Designing a nanobody against an FLZ-type domain

A small target offers little surface to bury, and this site asked a nanobody to satisfy several kinds of chemistry at once. Aromatic and aliphatic side chains lay beside histidines, exposed backbone groups and a charged helix. Every polar group covered at such a site gives up water and needs a partner in return. The target was an FLZ-type domain-containing protein from metagenomes, possibly represented here by just one domain. All structures and outcomes below were predicted by computation, and none was tested experimentally.

Target sequence: MDIPMTKTTEIPVHCWHCGEQFYIEIANVTAGKLFCSDKCREDNLKDEIKIEKERREKEYSNEKTNHPN

Starting nanobody: EVQLLESGGGLVQPGGSLRLSCAASGRTDSILRDGWFRQAPGKGREFVATIKVIGGNTYYGDSVKGRFTISRDNSKNTAYLQMNSLRAEDTAVYYCAATDEYRYYFPRSENYNYWGQGTQVTVSS

Folding the sequences together gives this model.
């Protein structure tokens, strides 16, 4: 059970995925992405996996090739 | 480095619409998020909207929510701001912005490291 933060050390941040503001202890701020919920974290990961897959497919296929065979 | 160029500003009647464009060039595949800000005479720079490149999730400032729509064409590396139901208080220089870093307070302009030169939007009464 965590002790509630009642100090002024919480800061407003925005979820990387949905953009909604939420409060986080300043000690928990990292250089990476912050998410307001596990759902947003998971949905962002799904989006990142999809985009990376599409990027790798473009590099492999060379989008200028009109017909595969 | 990334260069941003706005276009589409102009003079419009109240209740009218405008569409702004922000074309990016340079290392555009490093862009993680686009934003729009505006600055009216005598005021500080106000957050308008932001769009996450991956996934396309959007977030709006309260003064424009429901009237403005941000979008992005990833194939052209271009962000758009569709502005509907324009009011006199929307008169401002509009700036597009971008970041290639993970940031967590999007309404603050300091979290964007590339900026356009601005385009004037004037809503005449």
């Amino acid at each position: 059970m965590d002790i509630p933060m009642t100090k002024t050390t919480e800061i407003p941040v925005h979820c990387w995925h949905c953009g909604e503001q939420f409060y986080i202890e300043i000690a928990n701020v990292t250089a990476g992405k912050l998410f307001c919920s596990d759902k947003c974290r998971e949905d962002n990961l799904k989006d990142e996996i999809k985009i990376e897959k599409e990027r790798r497919e473009k590099e492999y296929s060379n989008e200028k090739t009109n017909h595969p065979n | 480095e990334v260069q941003l160029l706005e276009s589409g500003g102009g003079l419009v009647q109240p209740g009218g619409s405008l569409r702004l464009s922000c074309a990016a060039s340079g290392r555009t595949d490093s862009i993680l998020r686009d934003g729009w800000f505006r600055q009216a005479p005598g005021k500080g720079r106000e957050f308008v909207a932001t769009i996450k490149v991956i996934g396309g999730n959007t977030y709006y400032g309260d003064s424009v929510k429901g009237r403005f729509t941000i979008s992005r064409d990833n194939s052209k590396n271009t962000a758009y701001l569709q502005m509907n139901s324009l009011r006199a208080e929307d008169t401002a220089v509009y700036y597009c912005a971008a970041t290639d870093e993970y940031r967590y307070y999007f309404p603050r302009s300091e979290n964007y490291n590339y900026w356009g030169q601005g385009t004037q939007v004037t809503v005449s009464s």

Residues are numbered sequentially along each chain, without an antibody numbering scheme. Each mutant was made from, and compared with, the incumbent, meaning the best design so far. At first this was the starting nanobody.

1. N57S+Y102R was predicted to bind worse. In the incumbent, N57 in CDR2 hydrogen-bonded to and packed against target H17, while Y102 in CDR3 rested on target W16 and K33. Serine has a shorter reach, and arginine might be repelled by the lysine. The mutant could not be placed reliably on the target, so both explanations remained conjecture.

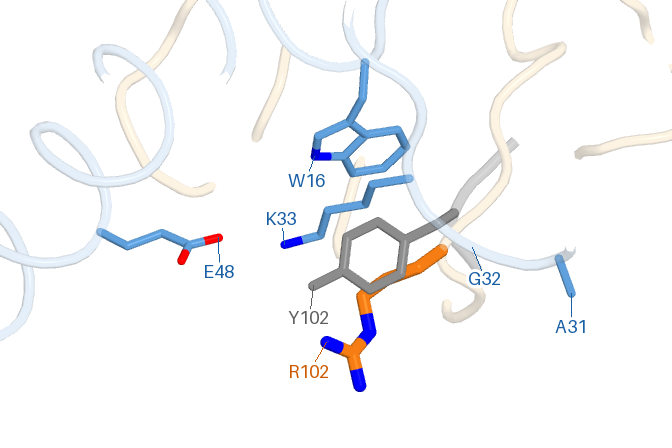
Y102R near target W16, G32 and K33, with the old side chain in gray, the new one in orange and target residues in blue. Dashes in these pictures mark polar contacts in a single prediction; the text counts only contacts that most of the models share.

2. With I54V+Y102R, predicted affinity fell. I54 in CDR2 had packed against D47, E48 and I51 on the target helix, and valine shortened it by a carbon. Again no dependable pose emerged. The shared Y102R was a natural suspect, although it was never tried alone.

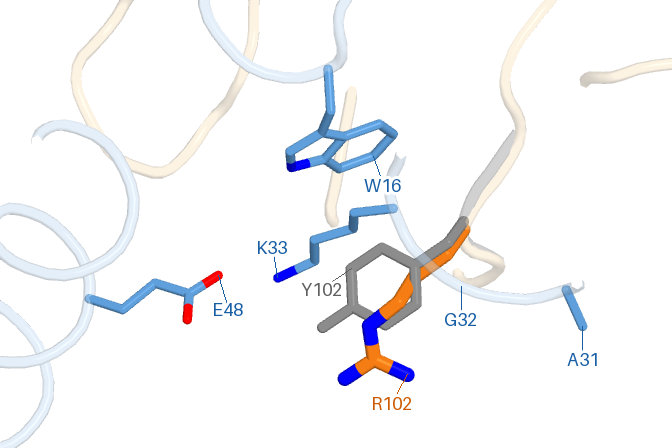
Y102R beside target W16, K33 and E48.

3. Y59G+P107F was expected to hurt. Y59 in CDR2 had covered target H14, G19 and E20, and P107 in CDR3 had also touched H14. Glycine removed a broad packing surface, while phenylalanine put a bulky group in place of a compact, rigid one. Either could have unsettled the binding mode, which became uncertain.

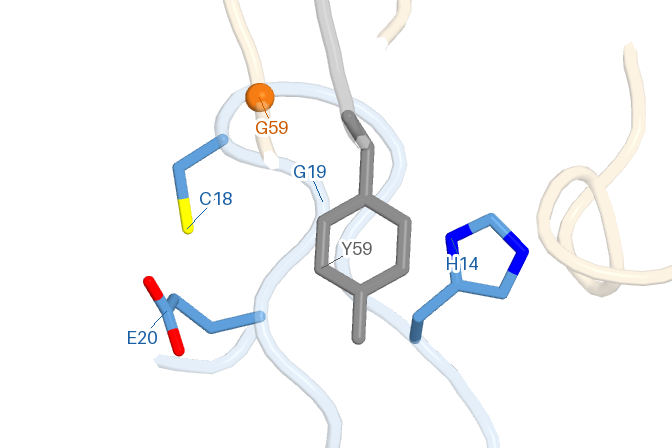
Y59G with target H14, G19 and E20.

4. The replacements R33H+Y59D reduced predicted binding. R33 in CDR1 had hydrogen-bonded to the backbone of target W16, a distance histidine might not span. Aspartate at 59 exchanged a ring for a negative charge near target E20. With no trustworthy pose, the actual changes in contact were unknown.

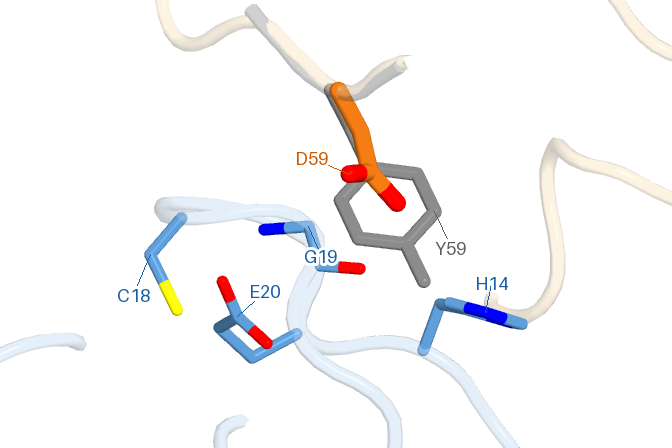
Y59D near target H14, G19 and E20, with the mutant laid onto the earlier design's pose.

5. For L32W+F106Y, the modelled interaction got weaker. L32 in CDR1 had packed on target W16, and F106 in CDR3 on target H14 and G19. Both side chains grew, and tyrosine added a hydroxyl that would need a partner if buried. Crowding was plausible, but the complex was too uncertain to show it.

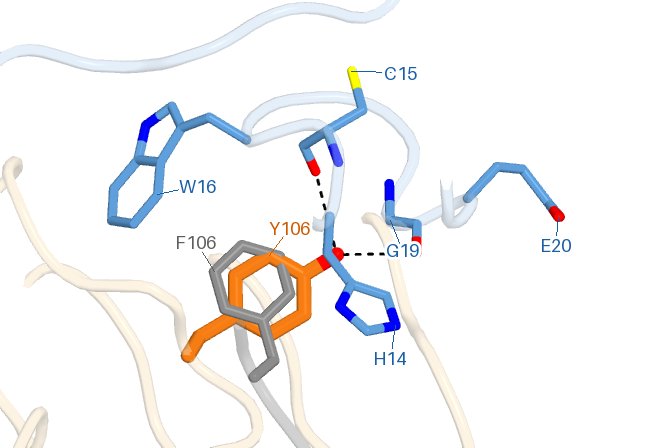
F106Y among target H14, W16 and G19.

6. N57L+Y102W lowered predicted affinity. Leucine could not reproduce the hydrogen bond from N57 to target H17, and tryptophan enlarged the ring that had lain against target W16 and K33. The added hydrophobic surface did not yield a well-defined complex.

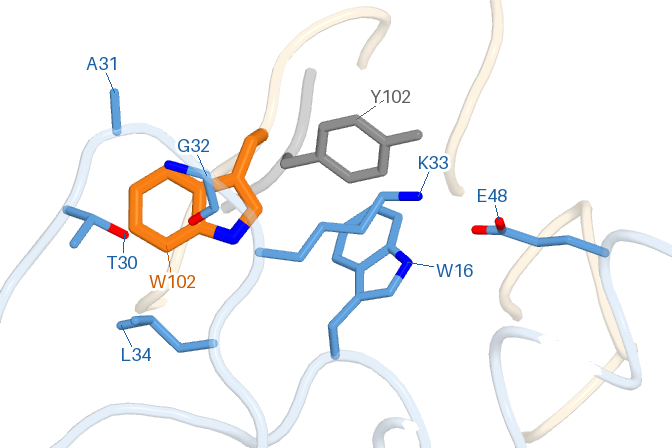
Y102W with target W16, G32, K33 and L34.

7. Y59L+Y105N left predicted binding about the same, so the incumbent stayed. L59 kept the contact with target G19 but gave up H14 and E20. In CDR3, Y105 had spanned target P12, V13 and H14, whereas asparagine only grazed H14. Binder K52 also lost its salt bridge to target D47. A new hydrogen bond from binder N57 to the H17 backbone may have compensated, but so many losses suggested that some of this packing was dispensable.

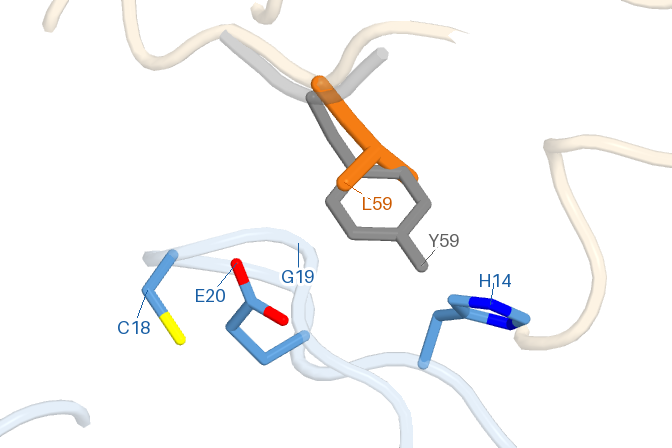
Y59L facing target H14, G19 and E20.

8. L32Y+N57D was predicted to weaken the interaction. An aromatic ring again displaced the leucine that had touched target W16. Aspartate kept the shape of N57, the partner of target H17, but exchanged its hydrogen-bond donor for a negative charge. No convincing pose was found to distinguish the two effects.

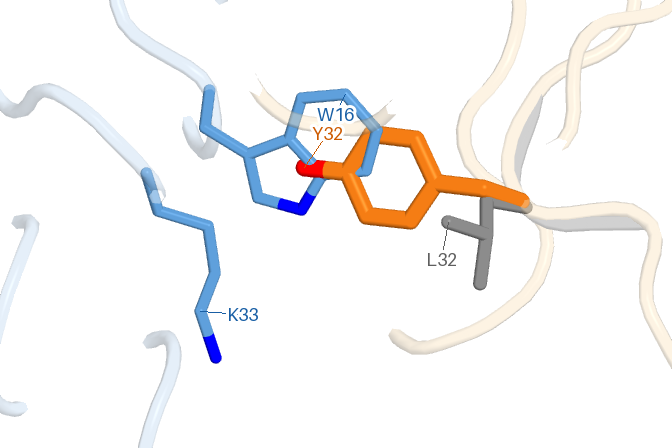
L32Y near target W16 and K33, with the mutant superimposed on the earlier design's pose.

9. With N57D+T58W, predicted binding was reduced. T58 in CDR2 had only brushed target C18, and tryptophan offered far more surface there. The pose was again unresolved. Losing the amide that bonded to target H17 may have contributed, as in the previous mutant.

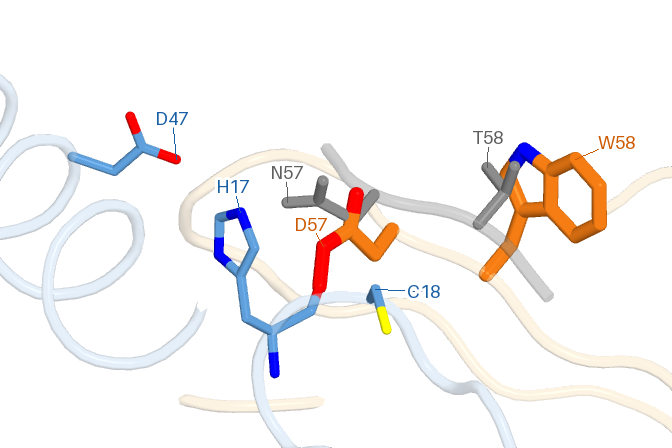
N57D+T58W beside target H17, C18 and D47.

10. R103H+N113D was predicted to bind better and became the incumbent. Both positions lay in CDR3. Residue 103 only skimmed target W16 before and after, and residue 113 had no persistent target contact in either form. Elsewhere, binder N57 gained a hydrogen bond to the backbone of target H17. Contacts at the replaced positions did not explain the gain, which might have reflected loop shape or the lower positive charge.

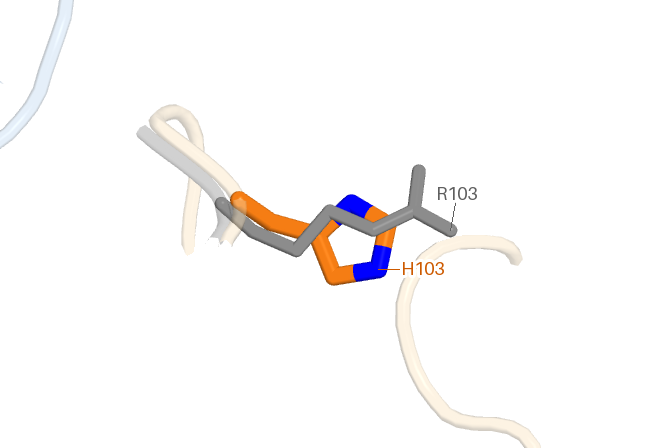
R103H, with no target residue close enough to be drawn.

11. With I54A+Y102P, predicted affinity rose sharply, and this mutant took over as incumbent, retaining H103 and D113. A54 still packed on target D47 and E48 but released I51. P102 kept the tyrosine's contacts with target G32 and K33 while letting go of W16. Meanwhile D29 in CDR1 engaged target R55, adding a salt bridge, packing and a hydrogen bond from its own backbone. Smaller side chains may have let the nanobody settle against the helix, and proline may have stiffened CDR3. Neither replacement could be credited separately.

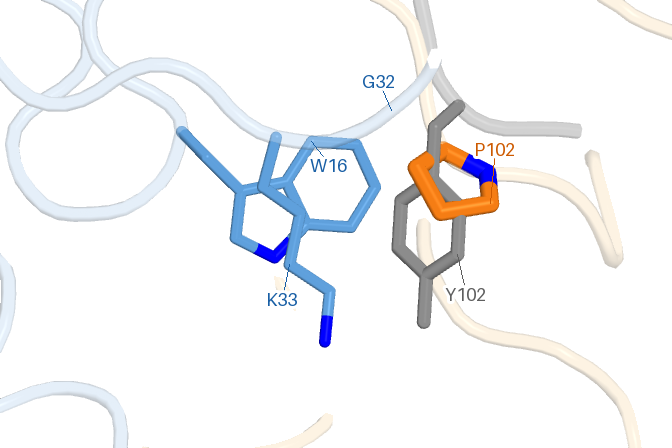
Y102P next to target W16, G32 and K33.

12. Y105L+P107I made no clear difference to predicted affinity and was not kept. Y105, by then packed only on target H14, gave way to a leucine that lightly touched P12, V13 and H14. I107 preserved the proline's contact with H14. Binder P102 picked up target W16, and binder F106 picked up C15. As in mutant 7, the ring at 105 appeared optional.

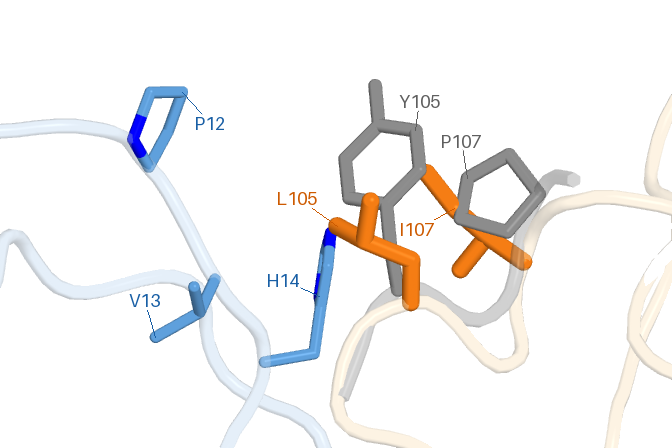
Y105L+P107I along target P12, V13 and H14.

13. R33L+G55H was expected to hurt badly. L33 still packed on target W16 but lost the arginine's hydrogen bond to its backbone. In CDR2, binder G55 had scarcely reached target D47, while histidine packed on both D47 and H17. Binder K52 gained a bond to the W16 backbone and P102 gained W16 packing, yet D29 lost its hold on target R55. The new contacts apparently could not repay the lost polar ones.

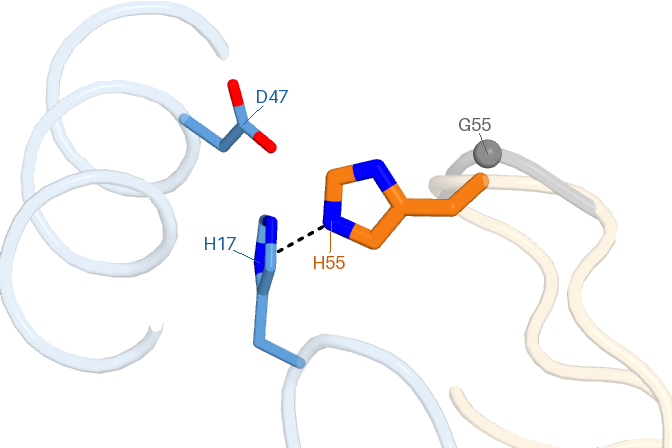
G55H near target H17 and D47, with the old binder laid onto the new pose.

14. For R33V+H103Y, the modelled interaction got much weaker. Valine likewise kept the packing on target W16 without the backbone hydrogen bond, and Y103 packed on W16 where histidine had only grazed it. Binder K52 and P102 made the same gains as in mutant 13, but the salt bridges from D29 to target R55 and from K52 to target D47 disappeared. Together, these two mutants suggested that R33 helped hold the binder in register.

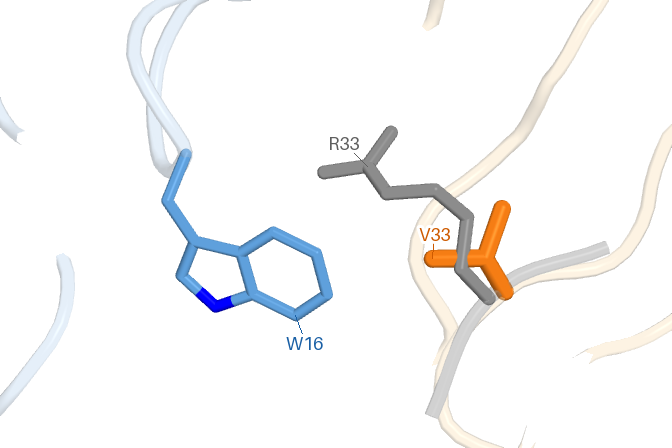
R33V against target W16.

15. N57L+Y59A caused a large fall in predicted affinity. Leucine packed on target H17, as N57 did in this incumbent, but A59 no longer made steady contact with the target. Uncovering H14, G19 and E20 was the most visible loss, despite added packing of binder P102 on target W16. Burying leucine against a polar histidine may also have cost something.

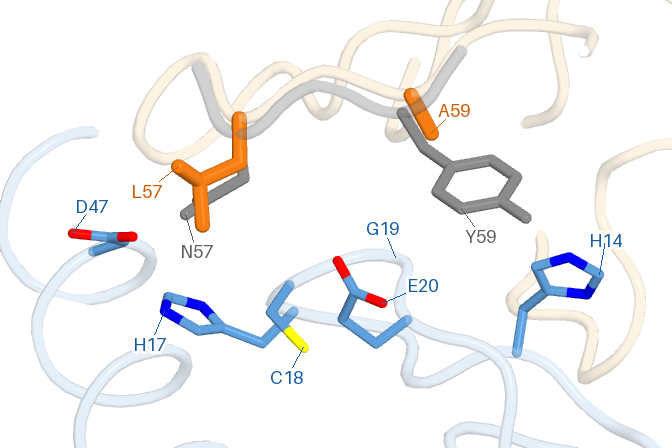
N57L+Y59A with target H14, H17, G19 and E20.

16. D29G+P102L was predicted to bind far worse. G29 kept the backbone hydrogen bond to target R55, which needed no side chain, but lost the salt bridge and packing. L102 added target W16 to the proline's contacts with G32 and K33. The missing charge pair, greater flexibility in both loops, or both, probably outweighed that addition.

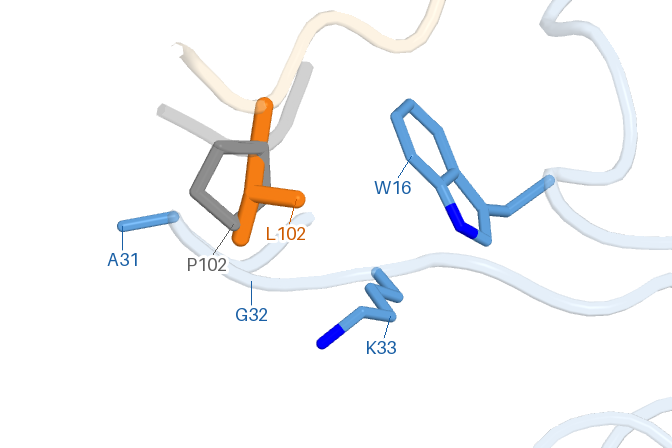
P102L beside target W16, G32 and K33.

17. After V53M+F106M, predicted binding was reduced. V53 in CDR2 had been at the fringe of target I51 and R55, and methionine packed on I51. M106 kept the phenylalanine's contacts with target H14, W16 and G19. Binder P102 gained W16, but D29 lost its packing and salt bridge with R55. The longer residue at 53 might have disturbed that pairing, or flexible methionine might have fitted less well than the ring at 106.

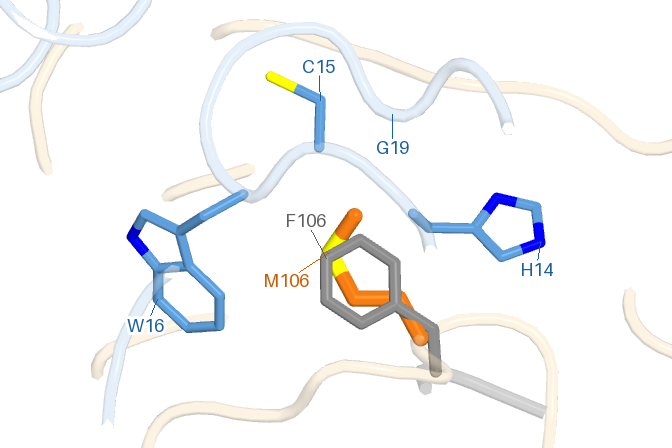
F106M among target H14, C15, W16 and G19.

18. N57S+Y59D made the modelled interaction far weaker. S57 hydrogen-bonded to the backbone of target H17 in place of the asparagine's packing. D59 just reached target G19 and abandoned H14 and E20. Since leucine had been tolerated at 59 in an earlier background, while mutants with glycine, alanine or aspartate had all lost ground, hydrophobic bulk seemed to matter there.

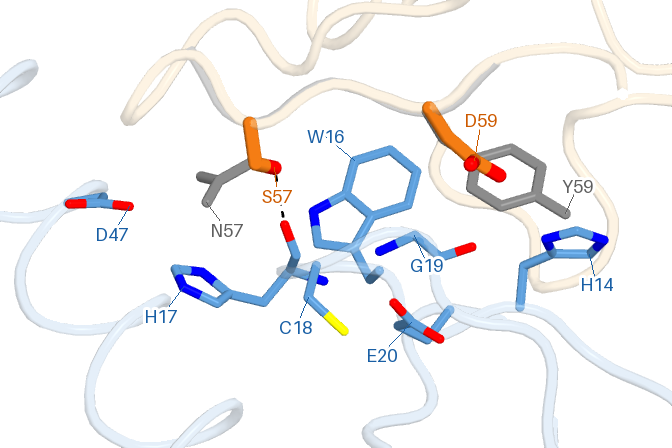
Y59D+N57S with target H14, H17, G19 and E20.

The best design overall was mutant 11, carrying I54A+Y102P+R103H+N113D. It was predicted to bind far better than the starting nanobody, and its modelled interface was of moderate confidence.

Final nanobody: EVQLLESGGGLVQPGGSLRLSCAASGRTDSILRDGWFRQAPGKGREFVATIKVAGGNTYYGDSVKGRFTISRDNSKNTAYLQMNSLRAEDTAVYYCAATDEPHYYFPRSENYDYWGQGTQVTVSS

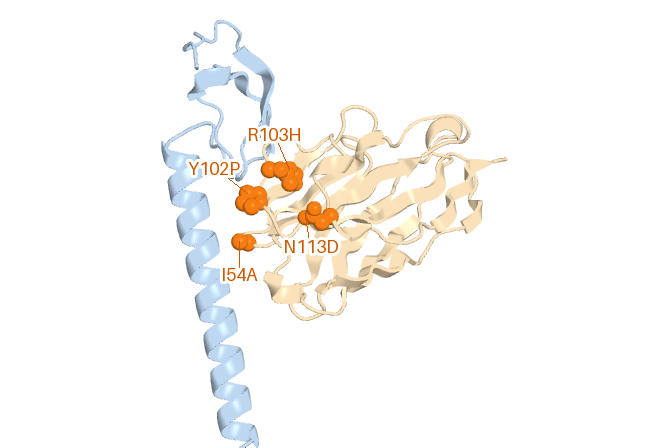
The final complex, with the target in pale blue, the binder in pale orange and side chains that differ from the start as orange spheres.

The predictions favored a hydrophobic center held in place by polar contacts. Binder L32, R33 and F106 gathered around target W16, with R33 also bonding to its backbone. Binder Y104 packed on target V13, V29 and L34 and paired backbone to backbone with H14, while K52 lay on W16 and H17 and bonded to N44 and D47. Those last two binder positions were never varied, so their importance rested on structure alone.

Around this center, the predictions favored aspartate at binder position 29 opposite target R55, asparagine at 57 against H17, and a sizeable hydrophobic side chain at 59 over G19. Compact alanine at 54 and proline at 102 did well together, as did H103 with D113. Position 105 was permissive, and 107 accepted isoleucine.

The changes to avoid were replacing R33 or N57, putting a tiny or acidic residue at 59, placing aromatics at 32 or arginine or tryptophan at 102, and adding packing at the expense of the salt bridge to R55. Because every mutant carried two replacements, each of these preferences remained an inference.